Side-chain substitutions in a minibinder against a Pseudomonas DUF6957 protein

The target was a DUF6957 domain-containing protein from Pseudomonas. Its site combined a largely nonpolar N-terminal helix with neighbouring strands and loops bearing leucines and histidines.

Target sequence: MELLRIAEMTSLTGEPTAGATTSSAQAIEEKLSRTTKPHCIVLAWVVVDVQGADHLVPTGSHLLPIVMYSHHVVSHSSGQLAQGETVLTGFATYYDPRGIFETADAIYILLHHGFRKTAHIDTVRAAR

Starting binder, 78 residues: SDEELEEMAMLAYLRFLKRLVKAIAKEKAKEGVKHFTTDLGALYGSVDIDVNPEMSDEEIDRVVDAKAEEVKRRVRAQ

The predicted pose of the binder on its target:
Amino acid sequence: MELLRIAEMTSLTGEPTAGATTSSAQAIEEKLSRTTKPHCIVLAWVVVDVQGADHLVPTGSHLLPIVMYSHHVVSHSSGQLAQGETVLTGFATYYDPRGIFETADAIYILLHHGFRKTAHIDTVRAAR
Amino acid sequence: SDEELEEMAMLAYLRFLKRLVKAIAKEKAKEGVKHFTTDLGALYGSVDIDVNPEMSDEEIDRVVDAKAEEVKRRVRAQ
């Protein structure tokens, strides 16, 4: 069932991982507010290394085999996601461990602490 | 503040865990299980849940909601 797949992907038993501090997140948001790409601040997030995705993330592409799930959107610059919503992203185009997770659609500011873990592509697909 | 961020993150994790435990409890009750323990990880620990097949979904929801409040209070006291 979907909840069990989300639990597998996002369990709190992953590697504890720091994201952006309050001050660094504010600095990042200030820079991104001068650009047109949407940005989204998230809490309670998990960065997921995706196994078995070679056919979806070919060698030489600018995609990385990682996704992000958040239990709590704080804010979205264009309002596409409401406060308190969950989000599961597509594959990243860029990830900075200081708290920037970028996809084709948006830049996610990973606020405070979260987790890093590994899941198979079949689990990620079933969690959608 | 950092304290506010911790609280917001904790509530988001508890909201998800509460949904998960409710789903598990309803399945366990249907199987005839009367007591089970589930591990919520290092931060939230293990929780013990009492159910039975005579309970409605609403009764099970209330039991899990009460346990979630206990867990929240326990985490805040740490």

The binder met this site mainly through its first helix. All structures and binding outcomes described here were computed, not measured. Each trial was built on and compared with the current lead, initially the starting design, and substitutions were carried forward only where stated.

1. Phe16→Trp changed a first-helix residue that rested against target Ile6, Ala7 and His71. Predicted affinity fell sharply. No reliable bound arrangement emerged, perhaps because the larger indole ring did not fit there.

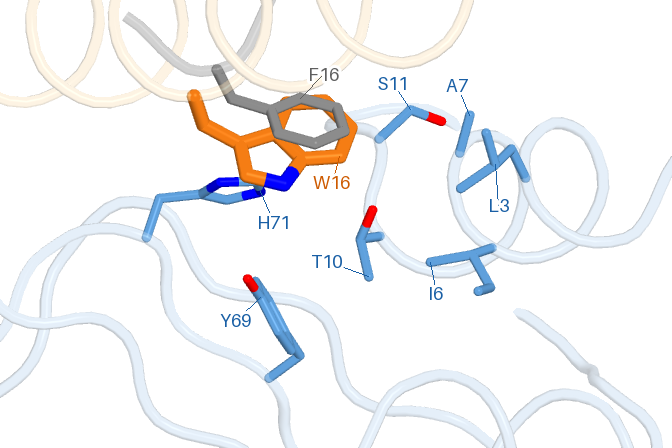
Binder Phe16→Trp near target Ile6, Ala7 and His71, with the old side chain gray, the new one orange and target residues blue. Here and below, any dashes link polar atoms that lie close in one sampled model; a bond that most other predictions lack is treated as absent in the text.

2. Glu6→Met replaced a first-helix carboxylate that hydrogen-bonded to target His112. The variant came out behind in the prediction. Methionine still touched His112, but the hydrogen bond was gone, as was one from binder Arg15 to the target His71 backbone. His112 probably preferred a polar partner here.

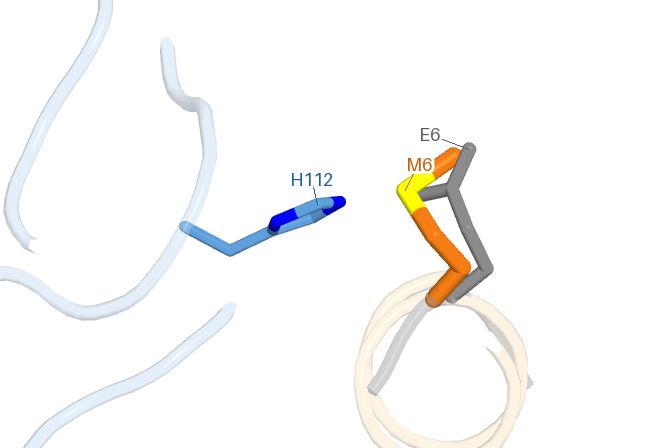
Binder Glu6→Met beside target His112.

3. Met8→His altered a first-helix residue lying against target Leu43. The substitution was predicted to destabilize the complex. Histidine only grazed Leu43, suggesting that a polar ring covered this leucine less well than flexible, nonpolar methionine.

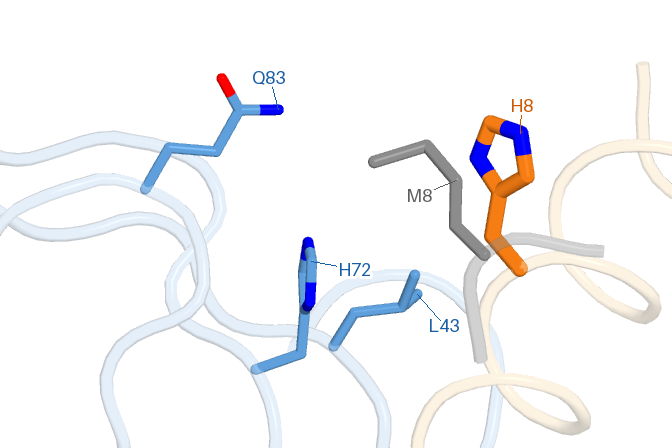
Binder Met8→His near target Leu43, His72 and Gln83.

4. Leu20→Pro exchanged a first-helix contact with target Leu3 and Ala7. This design came out far behind in the prediction and could not be placed with confidence. Proline lacks a backbone amide hydrogen and probably disrupted the helix.

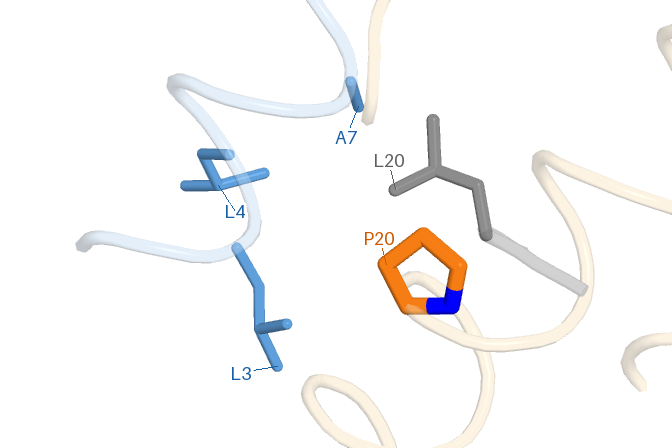
Binder Leu20→Pro near target Leu3, Leu4 and Ala7.

5. Arg15→Gly, Phe16→Leu and Leu20→Ala came together. The arginine had hydrogen-bonded to target His72 and the His71 backbone, while the other two met the target's N-terminal helix. Predicted affinity fell steeply, and the binding geometry became uncertain. Smaller side chains and a helix-loosening glycine may both have contributed.

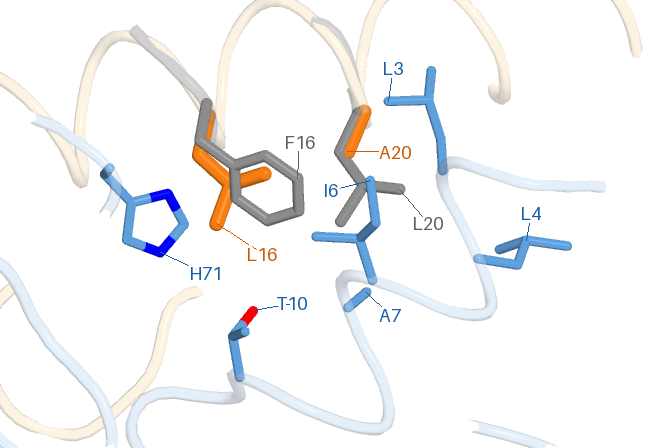
Binder Phe16→Leu and Leu20→Ala, overlaid on the earlier pose, near target Leu3, Ala7 and His71.

6. Ala9→Leu, Tyr13→Phe and Leu20→Arg all lay along the first helix. On the target, the alanine had brushed Leu43 and Ala44, the tyrosine had touched Leu12, Ala44, His71 and Phe115, and the leucine had met Leu3 and Ala7. The set was predicted to destabilize the complex greatly, leaving no dependable pose. Crowding at position 9, a missing hydroxyl or a charge beside nonpolar residues could have been responsible.

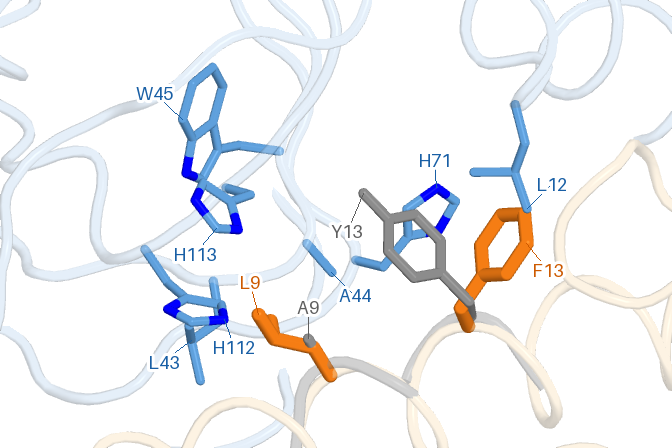
Binder Tyr13→Phe and Ala9→Leu, overlaid on the earlier pose, near target Leu12, Leu43 and Ala44.

7. Glu6→Asp, Phe16→Asp and Leu20→Ile changed the residue bonded to target His112, the ring against target His71 and the contact with target Leu3 and Ala7. Predicted affinity rose sharply, and this variant became the current lead. The binder shifted: its Asp16 hydrogen-bonded to target Tyr69 and His71 and touched Thr86, while its Asp6 kept the His112 bond and its Ile20 met Ala7. Binder Tyr13 gained a hydrogen bond to the target Leu12 backbone but left Ala44 and Phe115. Aspartate at 16 plausibly satisfied polar groups that phenylalanine could not, although this trial alone could not assign credit.

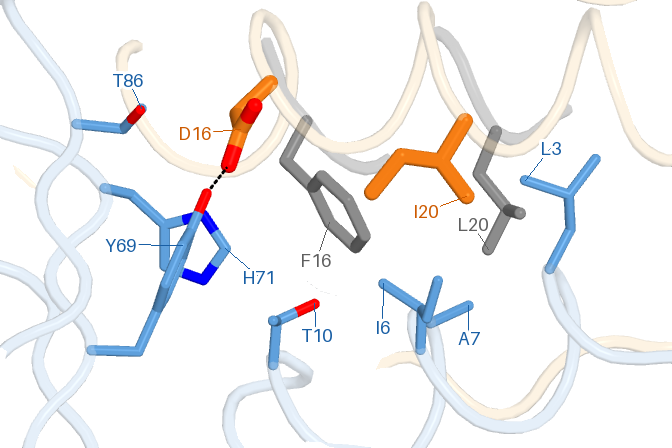
Binder Phe16→Asp and Leu20→Ile near target Ala7, Tyr69, His71 and Thr86.

8. Asp2→Pro, Asp16→Pro and Leu40→Phe replaced a helix contact with target His112, the partner of target Tyr69 and His71, and a loop residue skimming target Leu12 and Thr13. The result came out far behind in the prediction, with no trustworthy placement. Proline at 16 was the likeliest cause, since it would remove the carboxylate and strain the helix.

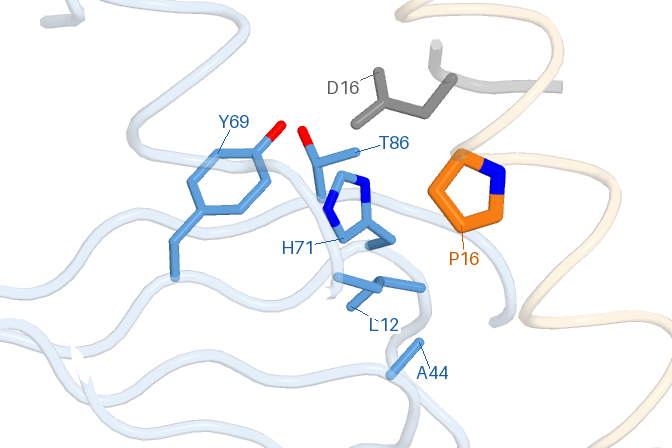
Binder Asp16→Pro near target Tyr69, His71 and Thr86.

9. Met8→Gln, Ala9→Glu and Tyr13→Glu altered residues whose target contacts included Leu43, Ala44 and Leu12, respectively. A large fall in predicted affinity followed. Those contacts survived, but binder Leu5 lost target Leu111 and binder Tyr44 lost Leu12. Pressing carboxylates against nonpolar surface probably stripped them of water without compensation.

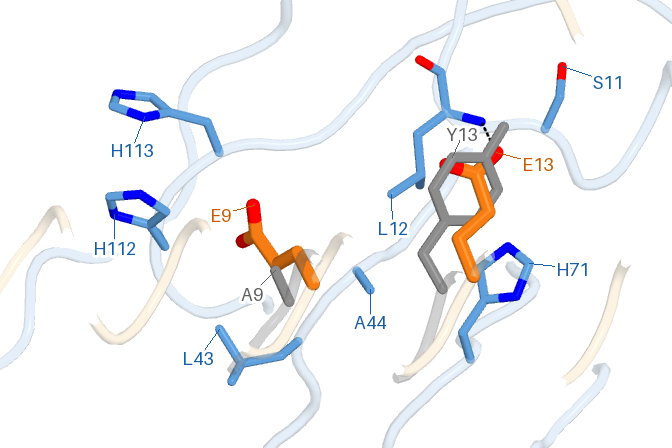
Binder Tyr13→Glu and Ala9→Glu near target Leu12, Leu43, Ala44 and His71.

10. Glu27→Asp, Leu40→Val and Gly41→Glu involved only glancing contacts: the helix glutamate with target Met1 and Leu3, and the loop pair with target Leu12 and Thr13. Together they were predicted to destabilize the complex severely. Binder Glu41 formed a salt bridge with target Lys117, but the pose moved, separating binder Leu5 from target Leu43 and binder Ala9 from target Ala44. The lost packing may have outweighed the new charge pair.

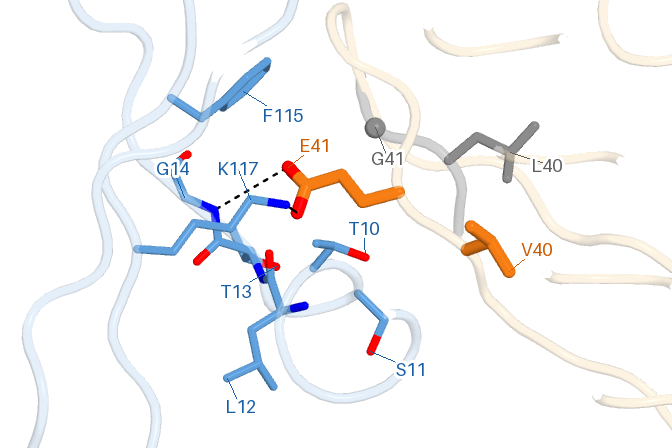
Binder Gly41→Glu and Leu40→Val near target Leu12, Thr13 and Lys117.

11. Asp16→Phe restored the original residue where aspartate had bonded to target Tyr69 and His71. Predicted affinity fell a long way. The ring lay against target Ala7, Thr10 and His71 without those bonds, and binder Ile24 lost target Leu3 and Leu4. This lone reversal isolated the value of Asp16, which probably lay in its hydrogen bonds.

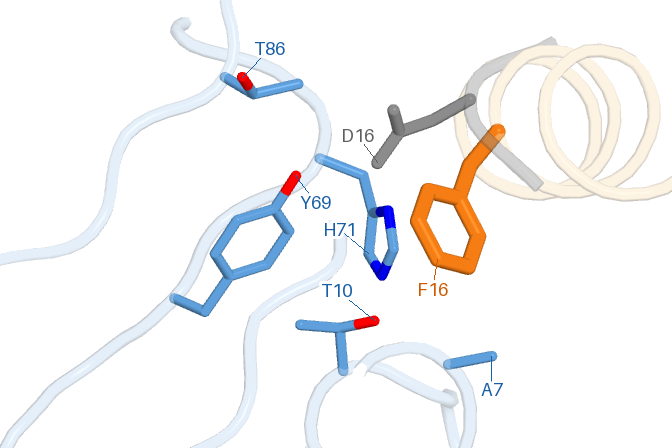
Binder Asp16→Phe near target Ala7, Thr10, Tyr69 and His71.

12. Ala9→Val, Thr37→Val and Ser46→Thr changed a contact with target Ala44 and two strand residues lacking any lasting target contact. The variant came out ahead in the prediction and became the current lead. Binder Val9 reached both Leu43 and Ala44 on the target, although binder Leu5 lost target Leu111. Fuller nonpolar packing was a plausible reason, but the strand substitutions may also have helped.

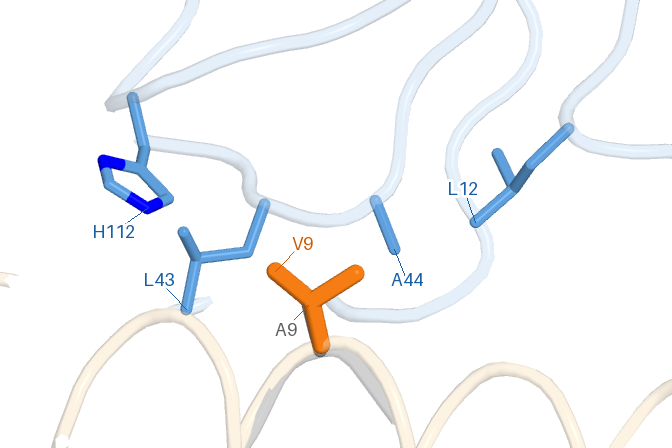
Binder Ala9→Val near target Leu43 and Ala44.

13. Leu5→His, Met8→Phe and Tyr44→Met replaced two helix residues covering target Leu43 and a loop residue just reaching target Leu12. Predicted affinity fell heavily, and no convincing complex was modelled. Two rigid rings may have fitted around Leu43 less well than the aliphatic chains.

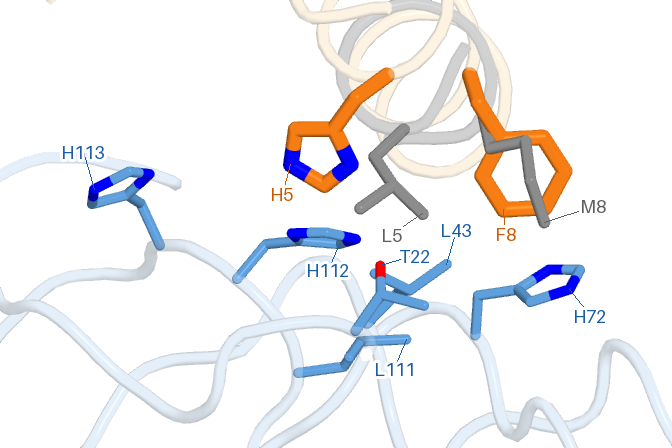
Binder Leu5→His and Met8→Phe near target Leu43, Leu111 and His112.

14. Ala68→Phe enlarged a second-helix residue that made no persistent target contact. It was predicted to stabilize the complex and joined the current lead. The phenylalanine also stayed clear of the target, and binder Asp16 lost its contact with target Thr86. The contacts did not explain the gain.

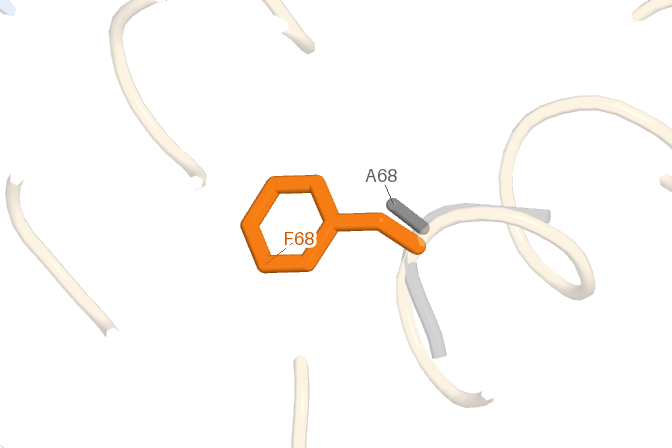
Binder Ala68→Phe, with no target residue close enough to draw.

15. Asp39→Gln changed a first-strand residue that lightly touched target Ser11 and Thr13. Predicted affinity was essentially unchanged, and Asp39 stayed. Glutamine merely brushed Ser11, suggesting that this peripheral position contributed little either way.

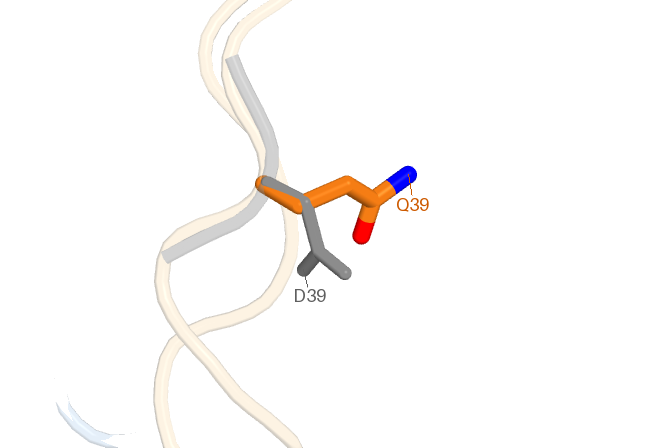
Binder Asp39→Gln, with no target residue within drawing range.

16. Leu5→Ile, Asp16→Leu and Ile20→Val altered contacts with target Leu43 and His112, Tyr69 and His71, and Ala7, respectively. The combination came out far behind in the prediction, its placement unresolved. Leucine could not supply aspartate's hydrogen bonds, a likely cause, though the other substitutions may have added to the loss.

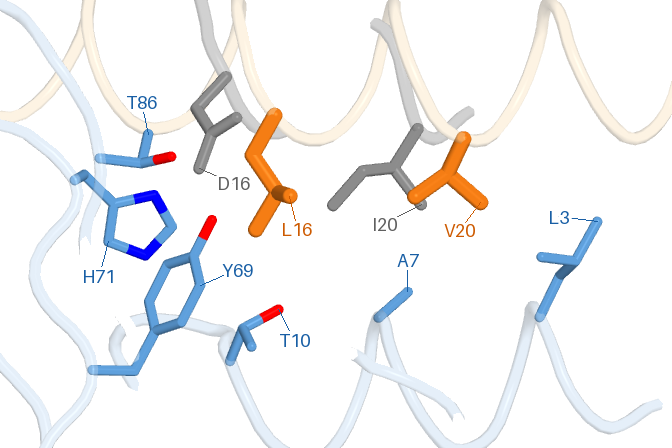
Binder Asp16→Leu and Ile20→Val near target Ala7, Tyr69 and His71.

17. Asp16→Phe again replaced the partner of target Tyr69 and His71, now in a binder carrying Val9 and Phe68. It was predicted to destabilize the complex strongly. The ring met target Ala7 and His71, and binder Ile24 once more lost target Leu3 and Leu4. Nonpolar contact apparently still could not replace the hydrogen bonds.

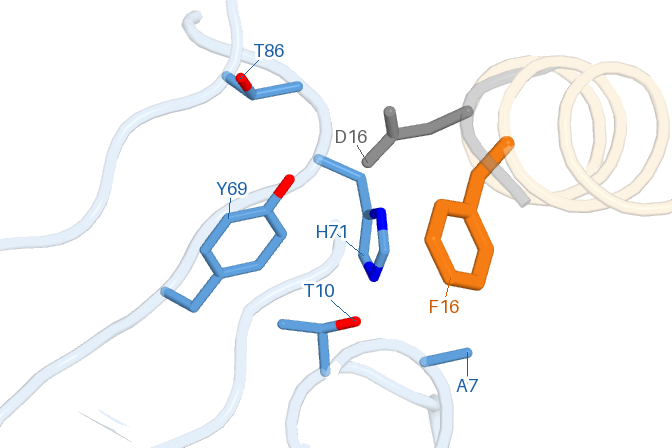
Binder Asp16→Phe beside target Ala7, Tyr69 and His71.

18. Tyr13→Glu exchanged a residue that touched target Ser11, Leu12 and His71 and bonded to the Leu12 backbone. Predicted affinity fell sharply. Glutamate lay against target Ala44 and His71 without that bond, and binder Leu5 lost target Leu43. Since glutamate had kept the bond in trial 9, the shared weakness was probably a charge in place of a broad aromatic surface.

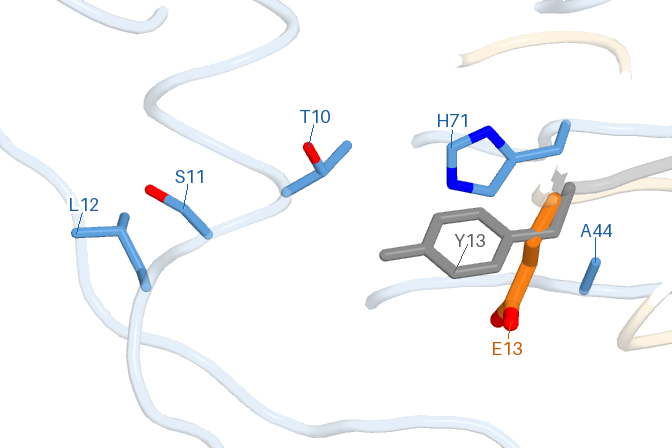
Binder Tyr13→Glu near target Ser11, Leu12, Ala44 and His71.

The best design came from trial 14 and finished far ahead of the start in the prediction, with a confidently modelled interface. It carried Glu6→Asp, Ala9→Val, Phe16→Asp, Leu20→Ile, Thr37→Val, Ser46→Thr and Ala68→Phe.

Final binder: SDEELDEMVMLAYLRDLKRIVKAIAKEKAKEGVKHFVTDLGALYGTVDIDVNPEMSDEEIDRVVDAKFEEVKRRVRAQ

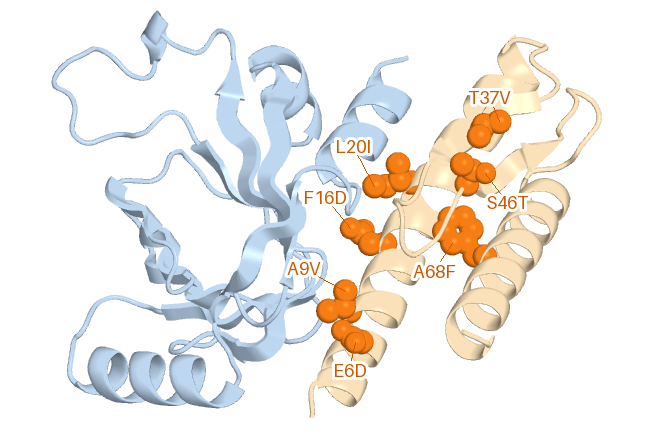
The whole final complex, with the target pale blue, the binder pale orange and side chains that differ from the start as orange spheres.

Overall, the predictions favored a binder helix that mixed polar anchors with nonpolar packing. The best-supported residues were binder Asp16, hydrogen-bonded to target Tyr69 and His71, and binder Tyr13, against target Ser11, Leu12 and His71. A carboxylate at binder position 6 suited target His112. Aliphatic side chains at binder positions 5, 8 and 9 covered the target's Leu43 and Ala44 patch, while isoleucines at 20 and 24 met target Ala7, Leu3 and Leu4. The predictions disfavored hydrophobic residues at 16, glutamate at 13, histidine at 8, methionine at 6 and proline within the binding helix.